Scientist: The target is a PadR N-terminal domain-containing transcription regulator from Oscillibacter, possibly just one domain of it: MSPPRSSSSQGMEENLKKAVIEMLVMLLLNEEDMHSAQITQTLEERADESLNLSFPYALLYRLIECGYIREAYKKTAPDGRRRQYFQITEEGRAHLSVLLATYRRFSENMERLMKGGEKRDGE

The starting design is a 90-residue minibinder: HAGYDQLPRELRVLARAVPRVSREDAFDEIWDRRRRFNALLRREGGAMGGEEIRSLKRNFKAHARPALRVLDAVDARRRALARLGLPPNQ

Here is the predicted structure of the unmutated complex.
């Protein structure tokens, strides 16, 4: 019987990535319109290699259904292929602002709690 | 219009083909069917009742979402194998 996913360091990392991946994808689309492979490549380029950051493509479907992004246009990408580009909407930018504020507030509180719980060796 | 039945059927075929094609190609093919489905609705939806439109959308989503989940599952497996230094699709 394998250990529960949430009780391992790998399981914790996967949960953290899952919690922030929507925000990260929307941040990239706030920078410029991108097709799906471009989003993946940019995440891989900017993240530390050990993080192995990726997003589920079903996320794009959900973001469109929520109205946070739209199908912008199809055009020839630098790789010579015609690809679907996605664009963040004004509602998406508003939602992104809420996600960013939420994450910053959460991170600040987590840092405060961790400093209170850590102890140095008495040596 | 025959397209409202054909496009969901094509999504089922694409879902079975996902393991044999690139991630980007699989996604582009799935998304092309979504664009074509929406174009049909824009062109012909004015002649249909609201419930008929909802039913067609529901059926399309019932095929599109699983195809994307297969794509995501295959991609996750490929990334897990790469992290272990193993060949993809082996």
């Amino acid at each position: 019987m394998s250990p529960p996913r949430s009780s391992s360091s790998q399981g914790m990392e996967e949960n953290l990535k899952k919690a922030v991946i929507e925000m990260l994808v929307m941040l990239l689309l706030n920078e410029e319109d991108m097709h799906s492979a471009q989003i993946t490549q940019t995440l891989e380029e900017r993240a530390d290699e050990s993080l192995n950051l990726s997003f589920p493509y079903a996320l794009l479907y959900r973001l469109i259904e929520c109205g946070y992004i739209r199908e912008a246009y199809k055009k020839t990408a630098p790789d010579g292929r015609r690809r679907q580009y996605f664009q963040i909407t004004e509602e998406g930018r508003a939602h992104l602002s809420v996600l960013l504020a939420t994450y910053r507030r959460f991170s600040e509180n987590m840092e405060r709690l961790m400093k209170g719980g850590e102890k140095r060796d008495g040596e | 219009h025959a397209g409202y039945d054909q496009l969901p059927r094509e999504l089922r075929v694409l879902a079975r083909a996902v393991p044999r094609v690139s991630r980007e190609d699989a996604f582009d093919e799935i998304w092309d069917r979504r664009r074509r489905f929406n174009a049909l609705l824009r062109r012909e939806g004015g002649a249909m009742g609201g419930e008929e439109i909802r039913s067609l959308k529901r059926n399309f989503k019932a095929h599109a979402r699983p195809a994307l989940r297969v794509l995501d599952a295959v991609d996750a497996r490929r990334r897990a194998l790469a992290r272990l230094g193993l060949p993809p699709n082996q």

Where do they meet?

Colleague: The binder's second and third helices lie against a largely helical site, which includes the target's Y57, L60, Y61, I64 and F86 and the acidic E65 and E71. Every structure and binding effect described here is computed, not measured.

Scientist: What does E to M at position 24, in the binder's second helix, do?

Colleague: It is predicted to diminish binding sharply. E24 rests against the target's A37, whereas the methionine candidate cannot be placed reliably. Losing the carboxylate may be the cause.

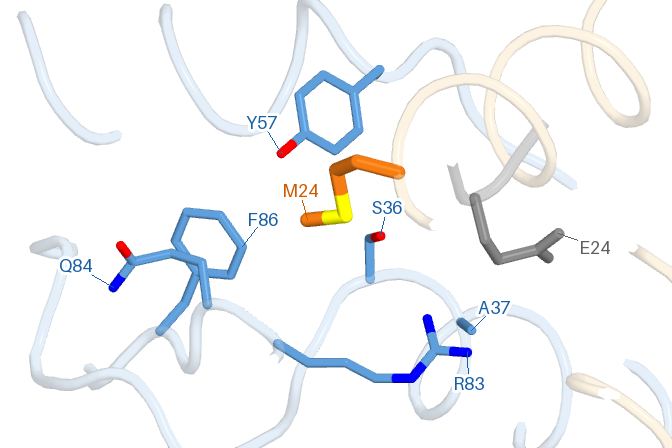
E to M at position 24, with the old side chain gray, the new one orange and target residues, including A37 and Y57, blue. Dashes in these pictures mark polar contacts in a single prediction; the description keeps to bonds found in a majority of the models.

Scientist: And R to S at position 23, next door?

Colleague: That scores far above the start and becomes the baseline. R23 lies against the target's Y57 and hydrogen-bonds to it and to the F55 backbone. Serine gives up those bonds but still touches Y57, which the binder's D75 now reaches too. A smaller residue may let the helices settle around that ring.

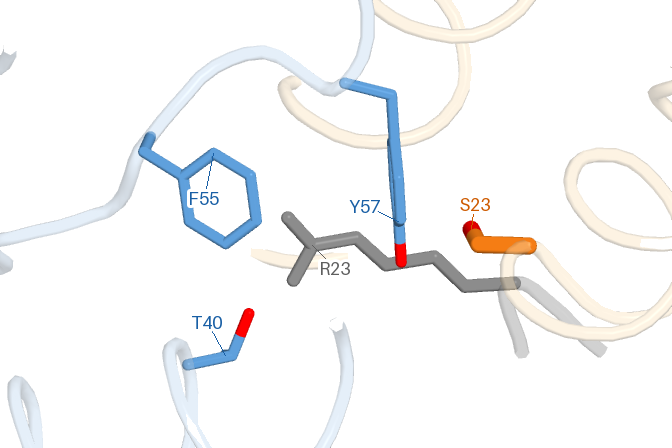
R to S at position 23, with target T40, F55 and Y57.

Scientist: What about R to Y at position 65, in the third helix?

Colleague: The predicted effect is neutral, so arginine stays. A salt bridge to the target's E65 gives way to packing against its Y61, perhaps an even exchange.

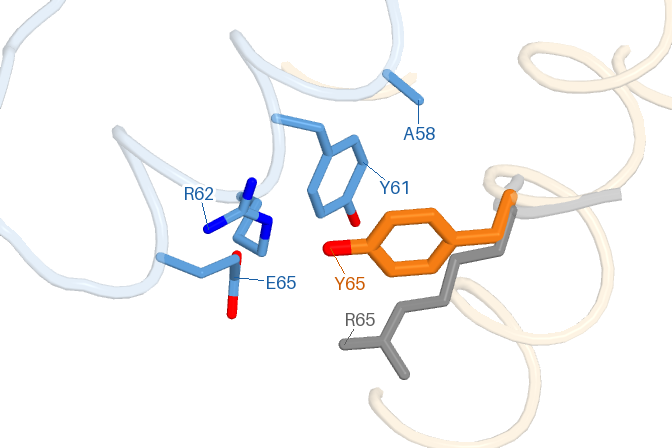
R to Y at position 65, with target Y61 and E65.

Scientist: Farther along that helix, R to N at position 79?

Colleague: It scores level with the baseline and is not kept. Arginine pairs with the target's E44 and leans on S54, while asparagine only grazes S54. That salt bridge appears dispensable.

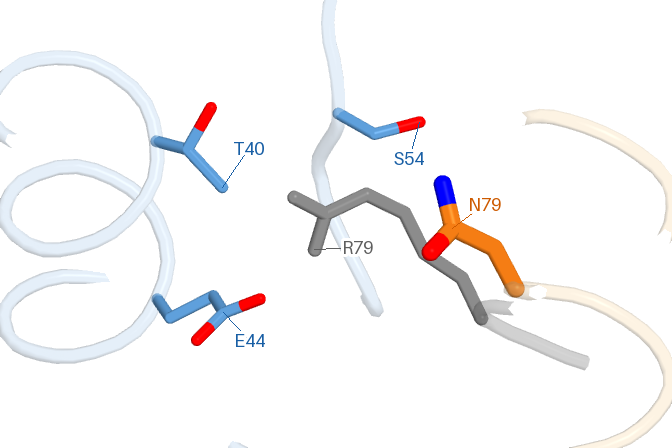
R to N at position 79, with target E44 and S54.

Scientist: How does F to I at position 27, in the second helix, fare?

Colleague: It underperforms badly in silico. The phenylalanine nestles among the target's S36, Y57, L60 and F86, and with isoleucine no convincing complex emerges. A shorter, branched side chain probably cannot fill the ring's space.

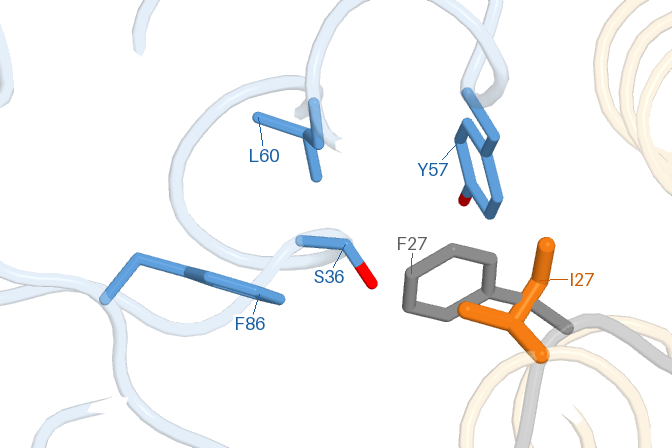
F to I at position 27, with target S36, Y57, L60 and F86.

Scientist: And D to F at position 72, in the third helix?

Colleague: The predicted effect is strongly negative. D72 touches the target's P56 and Y57 and hydrogen-bonds to the backbone of Y57 and A58. Phenylalanine's side chain cannot make those bonds, which may be why this candidate's placement is uncertain.

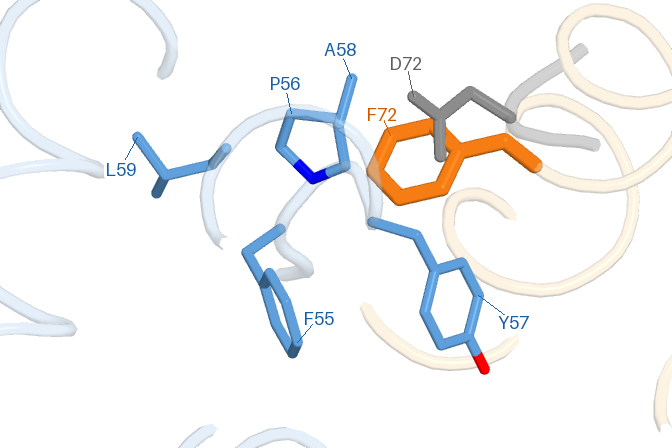
D to F at position 72, overlaid on the earlier design's pose, with target P56, Y57 and A58.

Scientist: What happens with E to I at position 24?

Colleague: It scores far below the baseline. With S23 present, E24 hydrogen-bonds to the target's S36 and Y57 and touches A37. Isoleucine, like methionine, leaves no dependable binding arrangement, suggesting that this position needs a polar or acidic group.

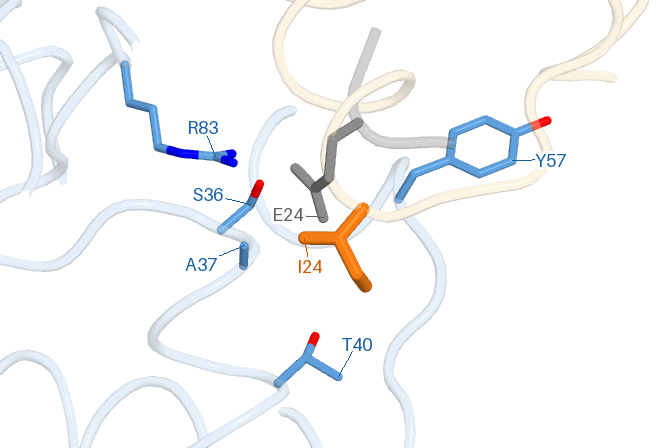
E to I at position 24, with target S36, A37 and Y57.

Scientist: What about L to E at position 71, in the third helix?

Colleague: That mutation is predicted to diminish binding greatly. Leucine lies against the target's Y57, and the glutamate candidate has no trustworthy fit. Burying a charge beside that ring is probably costly.

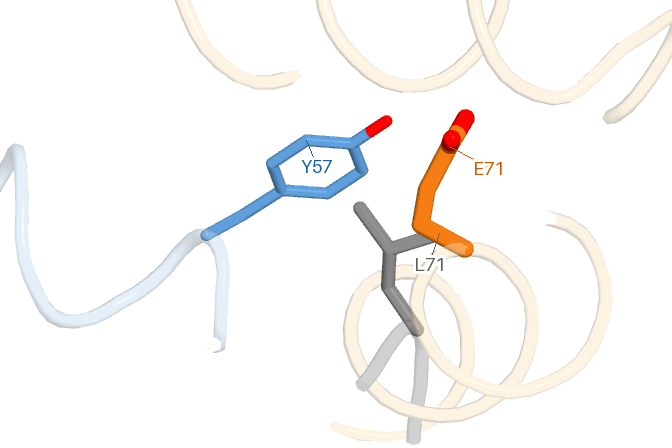
L to E at position 71, with target Y57.

Scientist: And W to L at position 31, in the second helix?

Colleague: It outperforms the baseline in silico by a wide margin, so L31 is carried forward with S23. Tryptophan contacts the target's Y61, I64, E71, Q84 and F86. Leucine keeps all but Q84, though the hydrogen bond to E71 goes. The binder's F27 and I30 now reach target Y61, and its R34 gains a salt bridge to target E65.

Elsewhere, the binder's E24, F27 and D28 lose their respective contacts with the target's A37, S36 and R83. The smaller hydrophobic residue plausibly lets the helix shift toward target Y61, outweighing those losses.

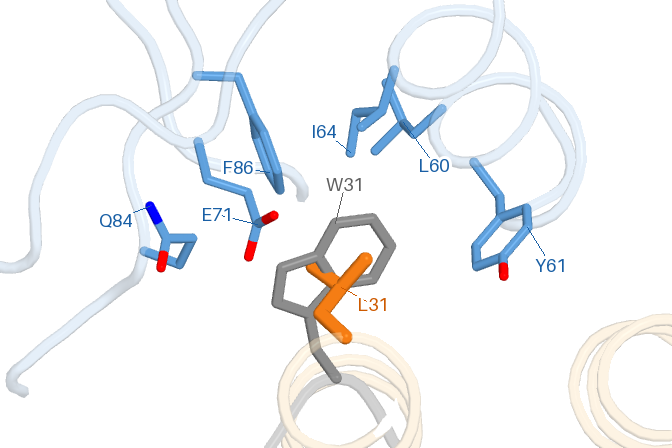
W to L at position 31, with target Y61, I64, E71, Q84 and F86.

Scientist: What does K to R at position 61, in the third helix, do?

Colleague: Predicted binding is essentially unchanged, and lysine stays. It forms a salt bridge with the target's E65, while arginine makes no lasting contact. The binder's R34 also pairs with E65 in the baseline, which may cushion the loss.

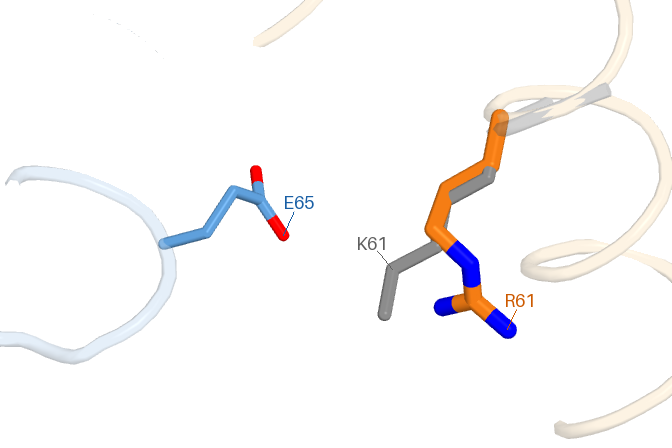
K to R at position 61, with target E65.

Scientist: In the same helix, D to N at position 75?

Colleague: It ties with the baseline and is set aside. Both side chains rest against the target's Y57, so the charge seems unimportant.

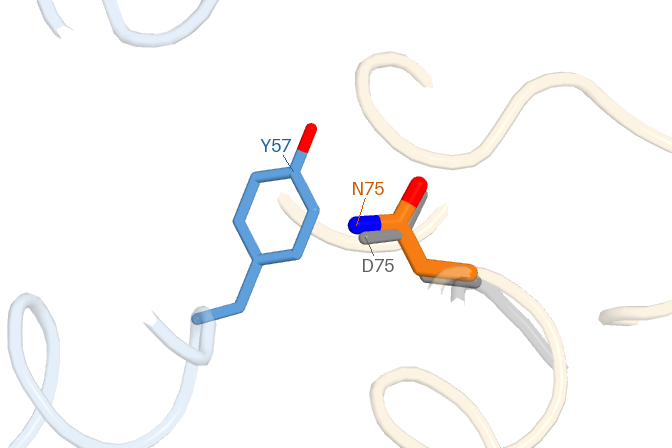
D to N at position 75, with target Y57.

Scientist: How about S to I at position 23?

Colleague: That candidate scores below the baseline. Both residues touch the target's Y57, so the contacts alone do not explain the drop. Since arginine also trails serine, a small side chain seems to suit this spot.

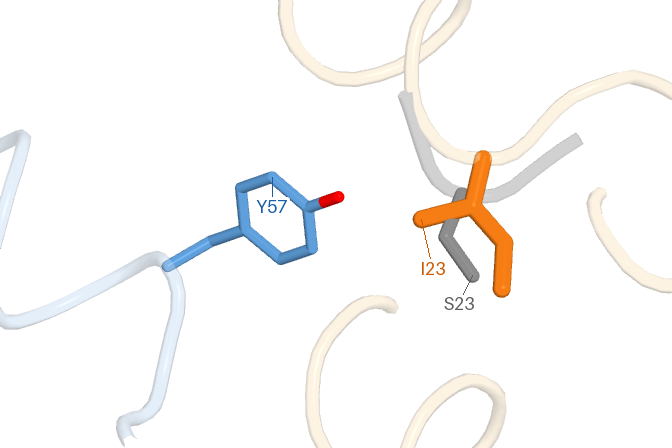
S to I at position 23, with target Y57.

Scientist: And N to A at position 89, in the binder's tail?

Colleague: It makes no appreciable difference in silico and is not adopted. Neither residue engages the target consistently from this loop.

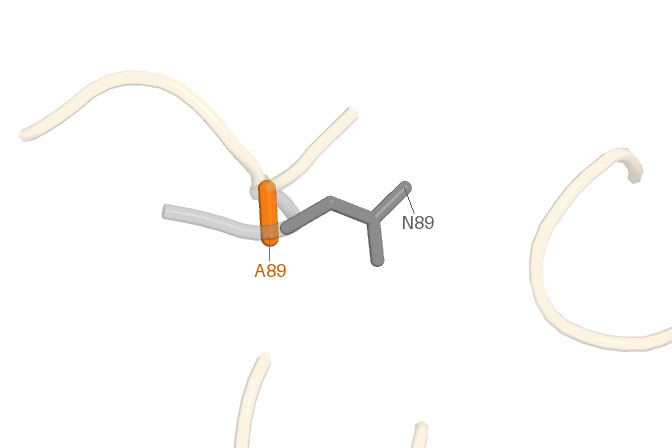
N to A at position 89, with no target residue near enough to draw.

Scientist: What about A to V at position 64, in the third helix?

Colleague: The predicted effect is negligible, so alanine remains. It only brushes the target's Y61. Valine makes fuller contact, and the binder's R79 gains a hydrogen bond to target S54, but added contacts need not bring a net gain.

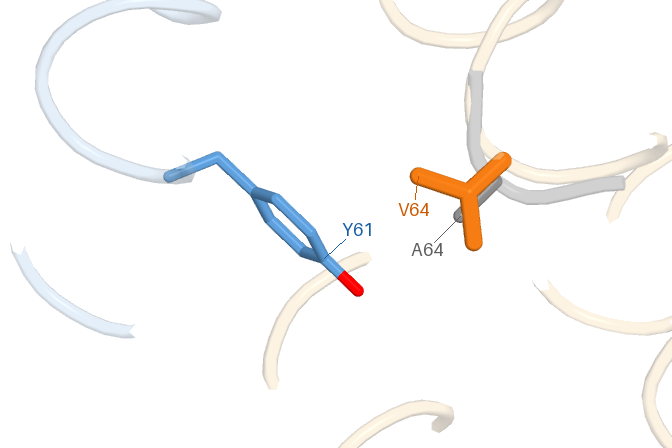
A to V at position 64, with target Y61.

Scientist: What happens with F to A at position 27?

Colleague: The predicted effect is large and negative. In this baseline, F27 sits among the target's Y57, L60, Y61 and F86. Alanine, like isoleucine, yields no reliable complex, probably because it leaves much of that space empty.

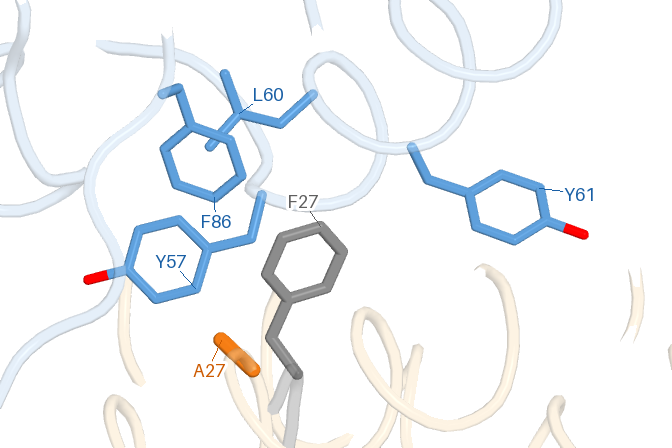
F to A at position 27, with target Y57, L60, Y61 and F86.

Scientist: And D to V at position 75?

Colleague: It scores about the same, leaving the baseline in place. Valine preserves the contact with the target's Y57, and the binder's R79 picks up a hydrogen bond to target N52. Acidic, neutral polar and hydrophobic residues of modest size all seem acceptable here.

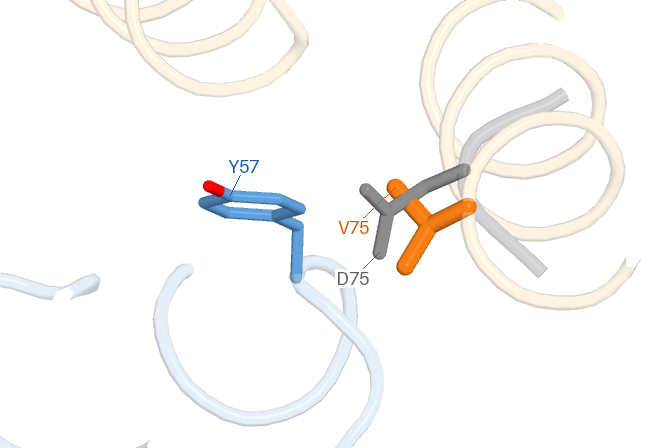
D to V at position 75, with target Y57.

Scientist: How does F to L at position 60, in the third helix, fare?

Colleague: It matches the baseline in silico and is not retained. A glancing contact with the target's Y61 disappears, while the binder's A64 settles against that ring and its R79 hydrogen-bonds to target S54. These small changes may cancel out.

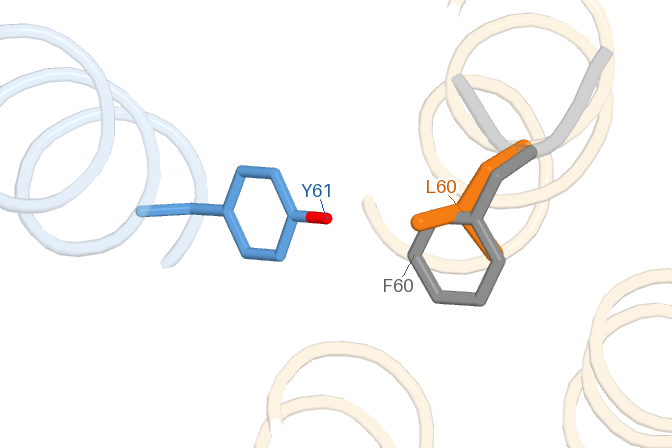
F to L at position 60, with target Y61.

Scientist: What about D to F at position 72, now with L31 present?

Colleague: It underperforms the baseline in silico, though less severely than before. This time phenylalanine is modelled against the target's Y57 and A58, but aspartate's backbone hydrogen bonds and its contact with target P56 are gone. Packing apparently cannot replace them.

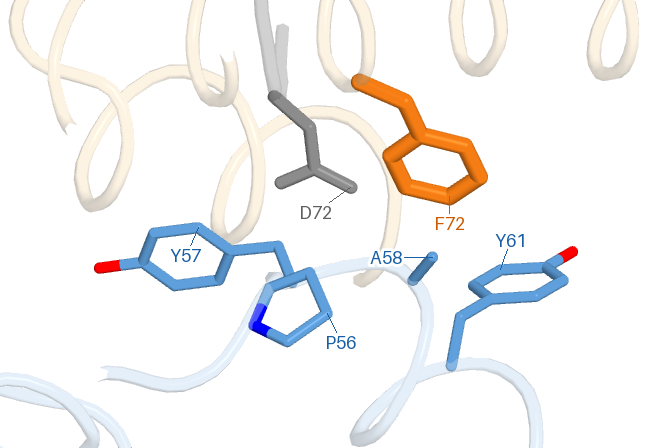
D to F at position 72, with target P56, Y57, A58 and Y61.

Scientist: Which candidate ranks highest overall?

Colleague: The one combining R to S at position 23 with W to L at position 31. It scores far above the start and has a confidently predicted interface. Its sequence is: HAGYDQLPRELRVLARAVPRVSSEDAFDEILDRRRRFNALLRREGGAMGGEEIRSLKRNFKAHARPALRVLDAVDARRRALARLGLPPNQ

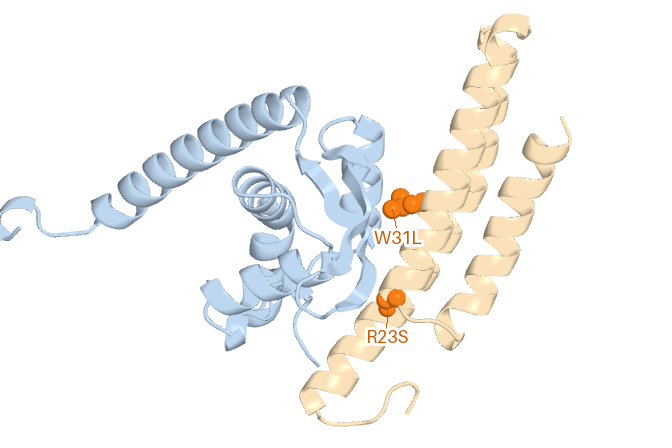
The whole final complex, with the target pale blue, the binder pale orange and side chains that differ from the start as orange spheres.

Scientist: So what does this target want from a binder?

Colleague: The predictions favor close hydrophobic packing around the target's Y57 and Y61. On the binder, that means an aromatic ring at 27, leucine rather than tryptophan at 31, and leucine at 71. I30 and L68 join that surface, though no candidate varies them.

They also favor a small serine at 23, glutamate at 24, which pairs with the target's R83 in the final model, and aspartate at 72 to hydrogen-bond to the target's backbone. The binder's R34 and R35, also unvaried, offer positive charge to the target's acidic patch at E65 and E71. Binder positions 60, 61, 64, 65, 75, 79 and 89 tolerate the substitutions tried, without gain.

The predictions argue against bulk at 23, hydrophobic replacements at 24 or 72, losing the ring at 27, and a negative charge at 71.